Designing a minibinder against a putative pre-16S rRNA nuclease

A phenylalanine on one of the target's strands offers its aromatic ring to the binder, with a methionine and a proline close by. The target is a putative pre-16S rRNA nuclease from the Parcubacteria group, possibly a single domain of it, and the binder is a helical protein of 66 residues. All structures and binding effects here are computed from models rather than measured.

Target sequence: MKILGVDYGTKRIGLAITDADATMAFPHSVIKNDNKILENFSKVISDNDVKAIIIGESKNYKMEDNLIMEDIINLKKVLEKEFDLEVDLHPEVLTSAQAEFIQGKNDMIDASAASIILQSYLDSNKRDSNKKV

Starting binder: NRLEPFFEYNLEQMQEYKKEDPEKYEKMRKIFERIIRPFFDRYRRKYGASDEDEELYDEFVEKLKQ

Backbone model:
Amino acid sequence: MKILGVDYGTKRIGLAITDADATMAFPHSVIKNDNKILENFSKVISDNDVKAIIIGESKNYKMEDNLIMEDIINLKKVLEKEFDLEVDLHPEVLTSAQAEFIQGKNDMIDASAASIILQSYLDSNKRDSNKKV
Amino acid sequence: NRLEPFFEYNLEQMQEYKKEDPEKYEKMRKIFERIIRPFFDRYRRKYGASDEDEELYDEFVEKLKQ
């Protein structure tokens, strides 16, 4: 089963996809955050036989960005309804340098950020069976 | 090769970033290398890395420094 990782941005959305056994995440592409967003997700989901979606959850210790989180929550709901897929949020826990890198933003950096988020999720799932914390 | 289009596109984008904000480029380049290195280590572990794969990765890293 392949899992889609999502790094949400107001202008662009970074995408990453796992290999077939969901052990390694690969940067995939960047799509525009515009009125074709569901069409773009549909193509990626269909072309890759995606079975689950993970969206990075922004944590902003300096200031809460409620508009971004509202958009992320709305995207989760829309994707669950439109594609009948399990969609979960995963917190981005990054060093200050990594956070600055993500804020530096270019198109393929967005896809690489999505792969980091997705790989962090995959690594957490492997450890969930060994610890219930 | 699945890696070549990715490395080529990122190099182009990082070169554009360097033109637009050269002051921040060196910091961003170093951080990006720290992201791509663990990615490629995982690739090696799972799929093995051909001589072509290793050359593509090394070339990408070197070109980022230019």

That phenylalanine is target Phe26, which, along with target Met24, is covered by Phe39 and Tyr43 of the binder's second helix. The same helix meets target Phe101 at one end and several target aspartates toward the other. Each candidate is made from the reference, the best design so far, and compared with it.

1. The first candidate has arginine in place of Gln13, which has no steady target contact, and asparagine in place of Tyr43, which rests on target Met24 and Phe26. The pair is predicted to weaken affinity and is dropped. No reliable pose emerges, but a small polar asparagine would plausibly cover that hydrophobic patch poorly.

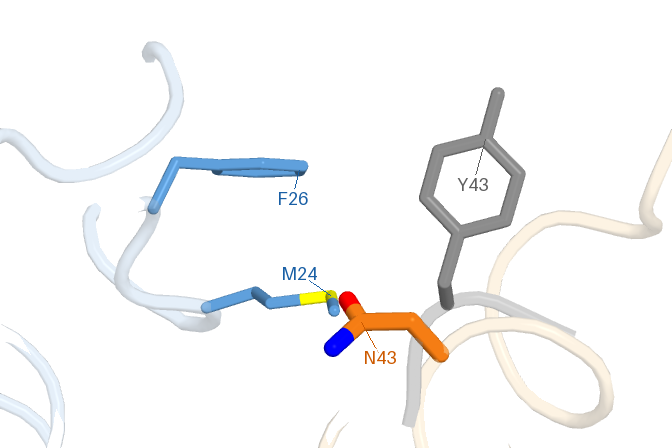
Asparagine (orange) in place of binder Tyr43 (gray), laid onto the earlier pose, with target Met24 and Phe26 in blue. The close-ups each come from a single predicted structure, whose polar contacts are dashed; the text counts only contacts that most of the models share.

2. Valine goes in place of Ile31, which touches target Ala97 and Phe101, and phenylalanine in place of Tyr43, over target Met24 and Phe26. Predicted affinity seems to stay about where it was, so the reference stands. The pose is uncertain, though both replacements preserve hydrophobic character, which may explain the tolerance.

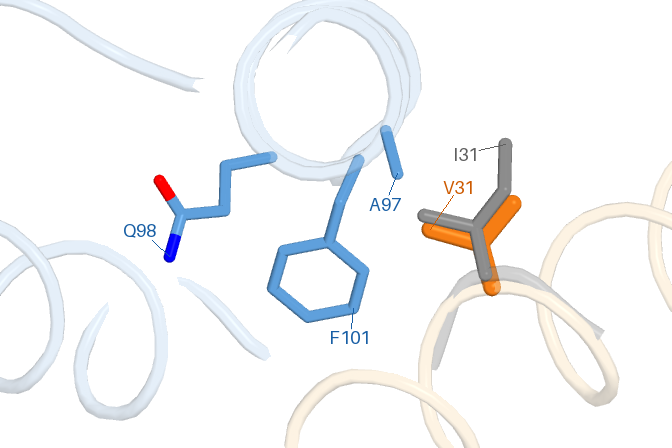
Valine in place of binder Ile31, with target Ala97, Gln98 and Phe101.

3. This candidate has phenylalanine in place of Tyr17, which grazes target Gly104, and glutamate in place of Tyr43, on target Met24 and Phe26. It is expected to bind less avidly than the reference and is set aside. Without a dependable pose, one can only infer that a charge suits the greasy patch less than a ring does.

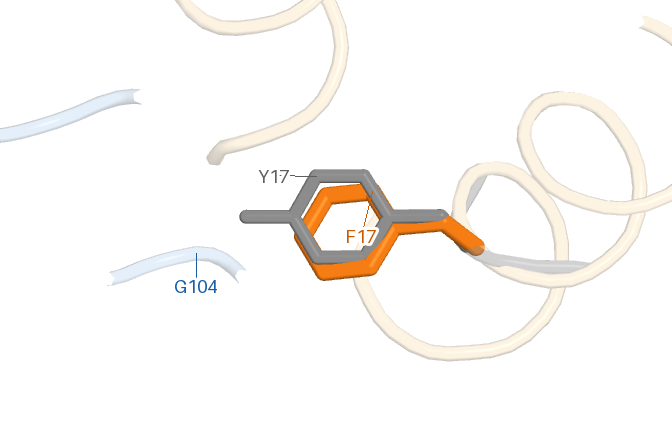
Phenylalanine in place of binder Tyr17, laid onto the earlier pose, with target Gly104.

4. Next come tyrosine in place of Phe6, methionine in place of Gln13 and glycine in place of Met28. Phe6 lies on target Pro27, Met28 meets target Phe101 and Gly104, and Gln13 has no regular partner. The computed binding outlook is neutral, and none is kept. There is no trustworthy pose to explain why losing the Met28 side chain is tolerated.

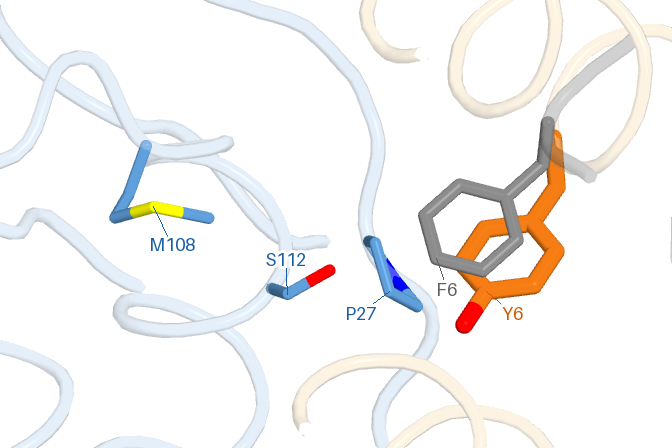
Tyrosine in place of binder Phe6, with target Pro27, Met108 and Ser112.

5. The first helix takes valine in place of Tyr9, leucine in place of Asn10 and glutamate in place of Gln13. Tyr9 only brushes target Met108, Asn10 skims target Ile109 and Ser112, and Gln13 is unengaged. Together the replacements improve predicted affinity, giving a new reference. Val9 makes only light contact, while Leu10 settles on target Pro27 and Ser112. Glu13 lies against target Ile109 and hydrogen bonds to the backbone of target Ala111 and Ser112, and to that serine's side chain. A carboxylate suits exposed amides near the start of a helix, a plausible contribution to this joint gain.

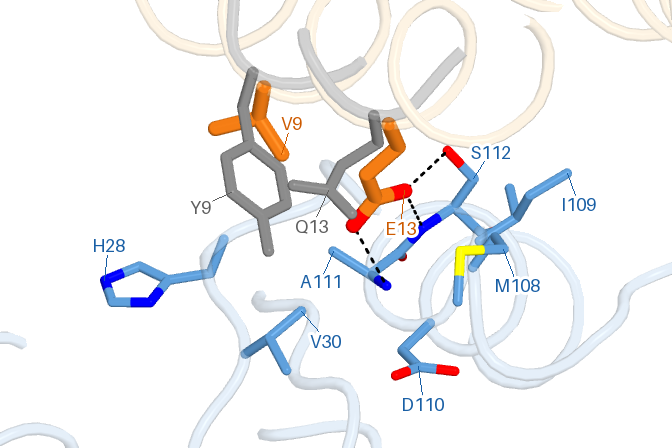
Glutamate in place of binder Gln13 and valine in place of Tyr9, with the old binder laid onto the new pose by target His28, Ile109, Ala111 and Ser112.

6. Methionine goes in place of both Arg2, now without a steady contact, and Phe6, now against target Phe26. This appears to leave modelled affinity much higher, and both are carried forward. Met2 reaches target Phe26, and Met6 spans target Phe26 and Pro27. Flexible nonpolar chains probably fit well around these rings, though their separate contributions are unknown.

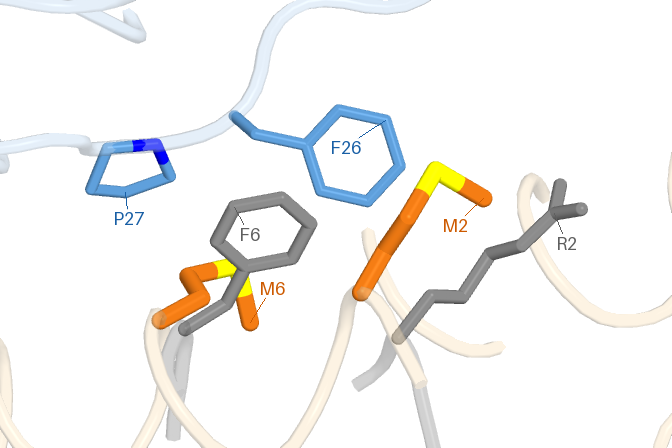
Methionines in place of binder Phe6 and Arg2, with target Phe26 and Pro27.

7. Phenylalanine in place of Tyr17 comes with arginine in place of Lys27. Tyr17 hydrogen bonds to the backbone of target Gly104 and touches target Asn106 and Ile109, while Lys27 just reaches target Glu100. The mutant is predicted to bind less avidly than the reference, which stays. Phe17 meets target Lys105, Met108 and Ile109, and Arg27 forms a salt bridge with target Glu100. That bridge may not repay the loss of the tyrosine's hydrogen bond.

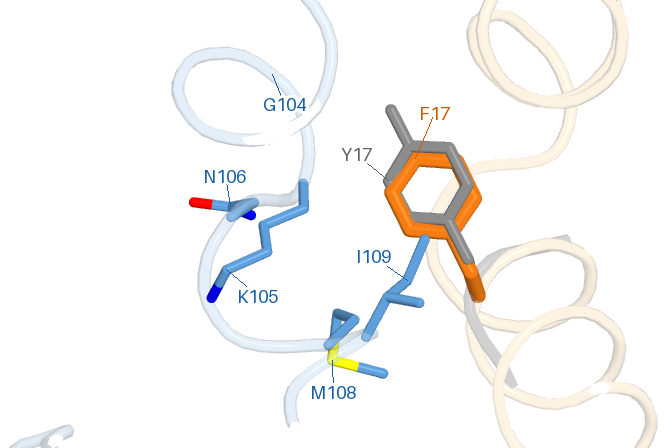
Phenylalanine in place of binder Tyr17, with target Gly104, Lys105, Asn106, Met108 and Ile109.

8. Lysine goes in place of Glu4, which has no lasting target contact, and arginine in place of Lys27, at the edge of target Glu100. The predicted effect on binding is negative, so neither is kept. Arg27 again pairs with target Glu100, and Lys4 finds no partner. A positive charge near the start of the binder's helix may destabilize it, but the contacts do not settle the cause.

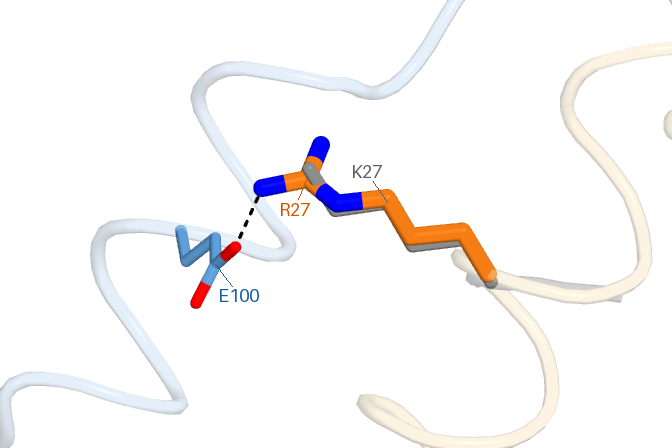
Arginine in place of binder Lys27, with target Glu100.

9. This candidate has lysine in place of Glu4, histidine in place of Pro5 and glycine in place of Lys24, all positions without steady target contacts. The trio sharply weakens predicted affinity and is discarded. His5 hydrogen bonds to the backbone of target His28, but binder Tyr17 and Met28 lose hold of target Gly104. Glycine might loosen the second helix, adding to any cost of the other replacements.

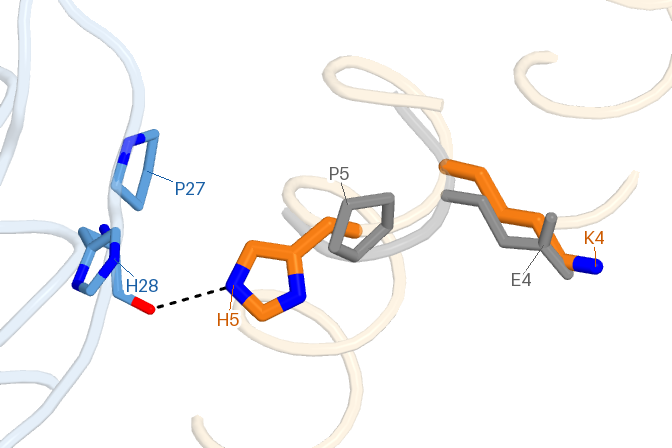
Histidine in place of binder Pro5 and lysine in place of Glu4, with target Pro27 and His28.

10. Histidine in place of the unengaged Pro5 is now tried alone. It would seem to leave computed affinity lower, so proline stays. The bond to the backbone of target His28 returns, while binder Arg42 loses contact with target Gln119. Proline may help set the start of the first helix, a service that an added hydrogen bond need not replace.

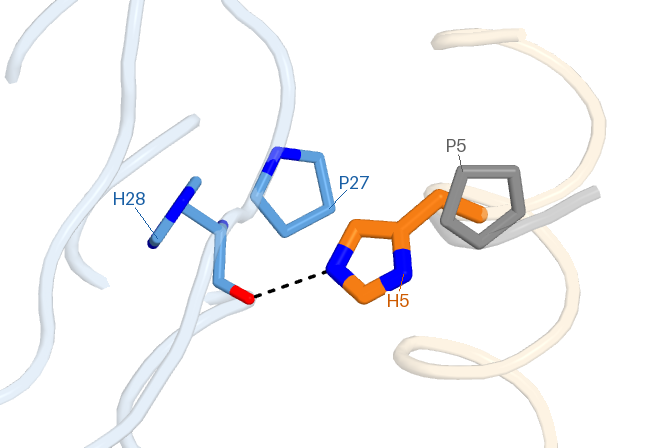
Histidine in place of binder Pro5, with target Pro27 and His28.

11. Histidine in place of Pro5 is joined by isoleucine in place of Val61, in the third helix. Neither original residue holds the target. This mutant is expected to bind less tightly than the reference and is dropped. His5 bonds as before, Ile61 gains no partner, and binder Tyr17 slips off target Asn106 and Ile109. Given the previous candidate, the histidine could account for the decline.

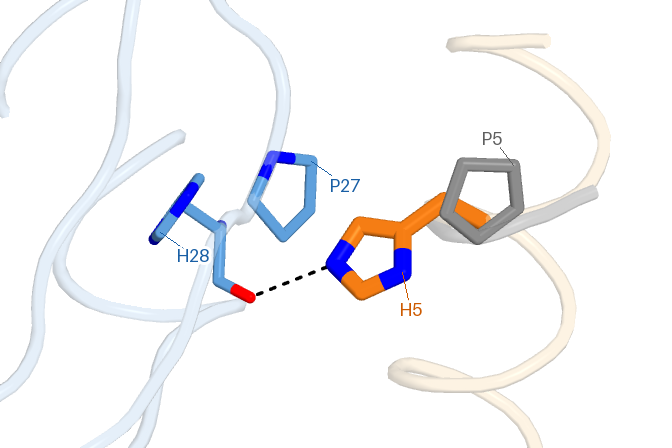
Histidine in place of binder Pro5, beside target Pro27 and His28.

12. Arginine goes in place of Lys27, which grazes target Glu100, and glutamine in place of Phe32, which leans on target Phe101. The modelled binding outlook is positive, and this becomes the reference. The pose shifts: Arg27 forms a salt bridge with target Asp107, Gln32 hydrogen bonds to target Ser112, and binder Leu10 moves onto target Ile109. The new fit apparently outweighs bringing binder Glu13 near the like charge of target Asp110.

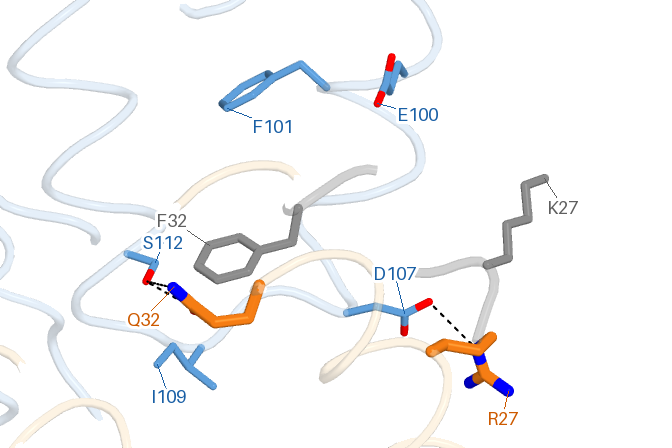
Glutamine in place of binder Phe32 and arginine in place of Lys27, with target Glu100, Phe101, Asp107 and Ser112.

13. The third helix takes glutamate in place of Asp58, which has no steady target contact. Predicted affinity is essentially unchanged, and the reference stands. Glu58 has no target partner either, so a longer side chain with the same charge probably matters little.

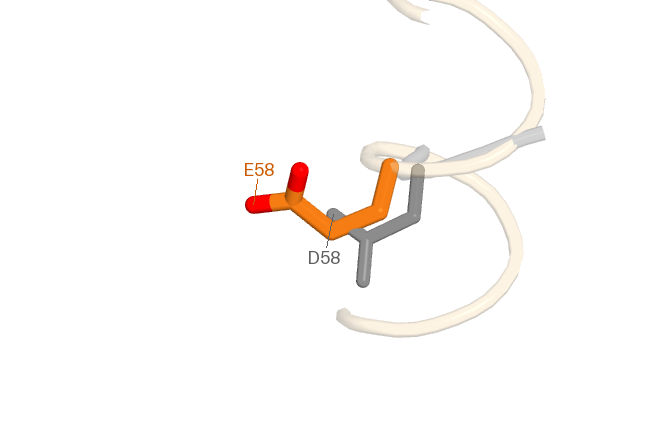
Glutamate in place of binder Asp58, with no target residue near enough to draw.

14. Here phenylalanine goes in place of Glu13, leucine in place of Tyr17 and arginine in place of Lys46. Glu13 bonds to the backbone of target Asp110 and Ala111, and Tyr17 to target Arg12. Lys46 forms salt bridges with target Asp19 and Asp21 and a hydrogen bond with target Thr23. Modelled affinity appears far lower, and the set is rejected. In a shifted pose, Phe13 touches target Met108, Ile109 and Asp110 without the backbone bonds, Leu17 scarcely reaches target Met108, and Arg46 keeps only target Thr23. The combined loss of polar anchors is the likely cause.

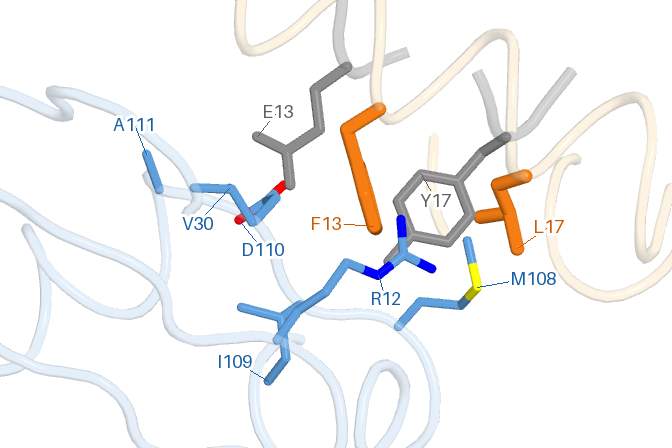
Phenylalanine in place of binder Glu13 and leucine in place of Tyr17, with target Arg12, Met108, Ile109, Asp110 and Ala111.

15. Asparagine goes in place of the binder's own Asp21, a loop residue with no steady target contact. The mutant is predicted to bind more avidly and becomes the reference. Asn21 has no target partner either, but binder Val9, Met28 and Ile31 gain contacts with target His28, Met108 and Phe101, respectively, while links to target Arg12 disappear. Removing the charge may let the helices settle differently, an indirect effect that the contacts do not fully explain.

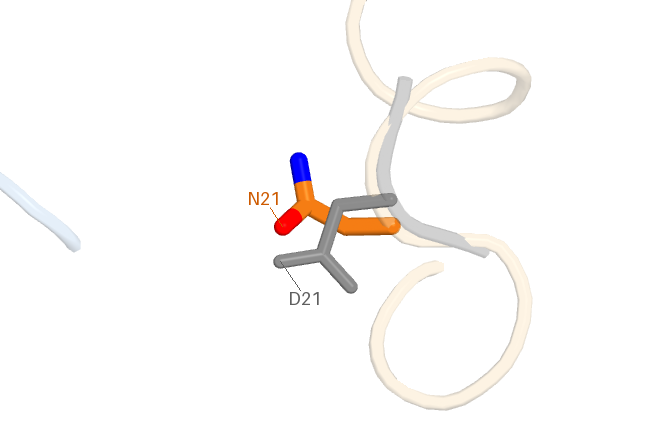
Asparagine in place of binder Asp21, with no target residue near enough to draw.

16. Aspartate in place of Arg27 reverses the charge of the residue paired with target Asp107. The computed outlook for binding is neutral, and arginine stays. Asp27 holds no target contact, suggesting that the salt bridge is worth little, as is common for charges exposed to water.

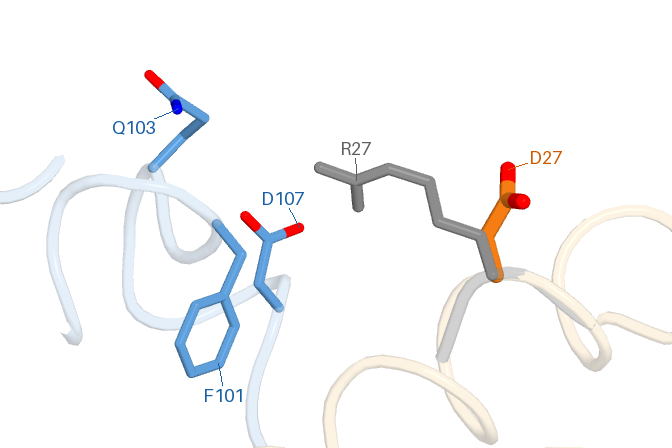
Aspartate in place of binder Arg27, with target Phe101, Gln103 and Asp107.

17. Threonine goes in place of Gln32, which touches target Ile109 and bonds to target Ser112, and phenylalanine in place of Tyr43, on target Met24 and Phe26. The pair greatly weakens predicted affinity and is dropped. The pose shifts, with Thr32 only brushing target Phe101 while Phe43 keeps the tyrosine's partners. Since the second candidate tolerates Phe43, suspicion falls on threonine being too short to reach the serine, though it is never tested alone.

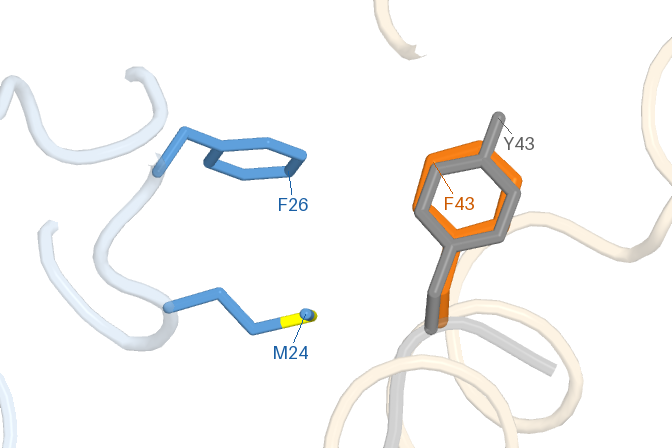
Phenylalanine in place of binder Tyr43, with target Met24 and Phe26.

18. Glutamate goes in place of Leu3, which skims target Phe26, and tryptophan in place of Arg34, which lies on target Phe101. This seems to leave predicted affinity lower, so the reference holds. Glu3 has no steady contact, and binder Met2 leaves target Phe26. Trp34 meets target Phe101, but binder Ile31 and Ile35 lose it, perhaps crowded out by the large ring.

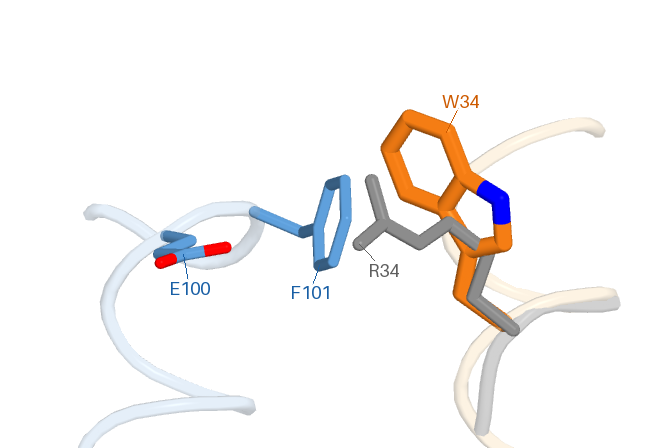
Tryptophan in place of binder Arg34, with target Glu100 and Phe101.

The best design overall is candidate 15, which has a confidently modelled interface and is predicted to bind far better than the start. It carries the new residues Met2, Met6, Val9, Leu10, Glu13, Asn21, Arg27 and Gln32.

Final binder: NMLEPMFEVLLEEMQEYKKENPEKYERMRKIQERIIRPFFDRYRRKYGASDEDEELYDEFVEKLKQ

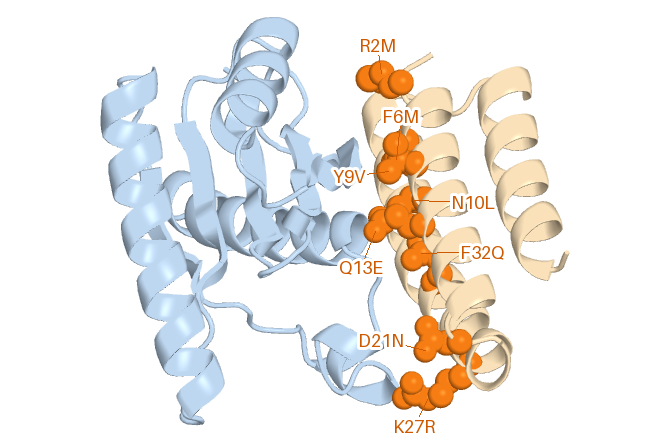
The final complex, with the target in pale blue, the binder in pale orange and side chains that differ from the start as orange spheres.

The predictions favor nonpolar cover for target Met24, Phe26 and Pro27: methionines at binder positions 2 and 6, leucine at 10, and aromatic rings at 39 and 43. Binder Ile31 and Ile35 do the same job on target Phe101. Around this packing, the favored design places glutamate at 13 against the backbone of target Asp110 and Ala111, glutamine at 32 against target Ser112, and lysine at 46 by target Asp19 and Asp21. Away from direct contact, the models prefer proline to histidine at binder position 5, and asparagine to aspartate at 21.

They disfavor designs that strip out those polar anchors, put a small polar or charged residue at binder position 43, or bring in tryptophan at 34 or glycine at 24, although each of these warnings comes from combined replacements. An extra salt bridge or hydrogen bond is not enough by itself to raise predicted affinity.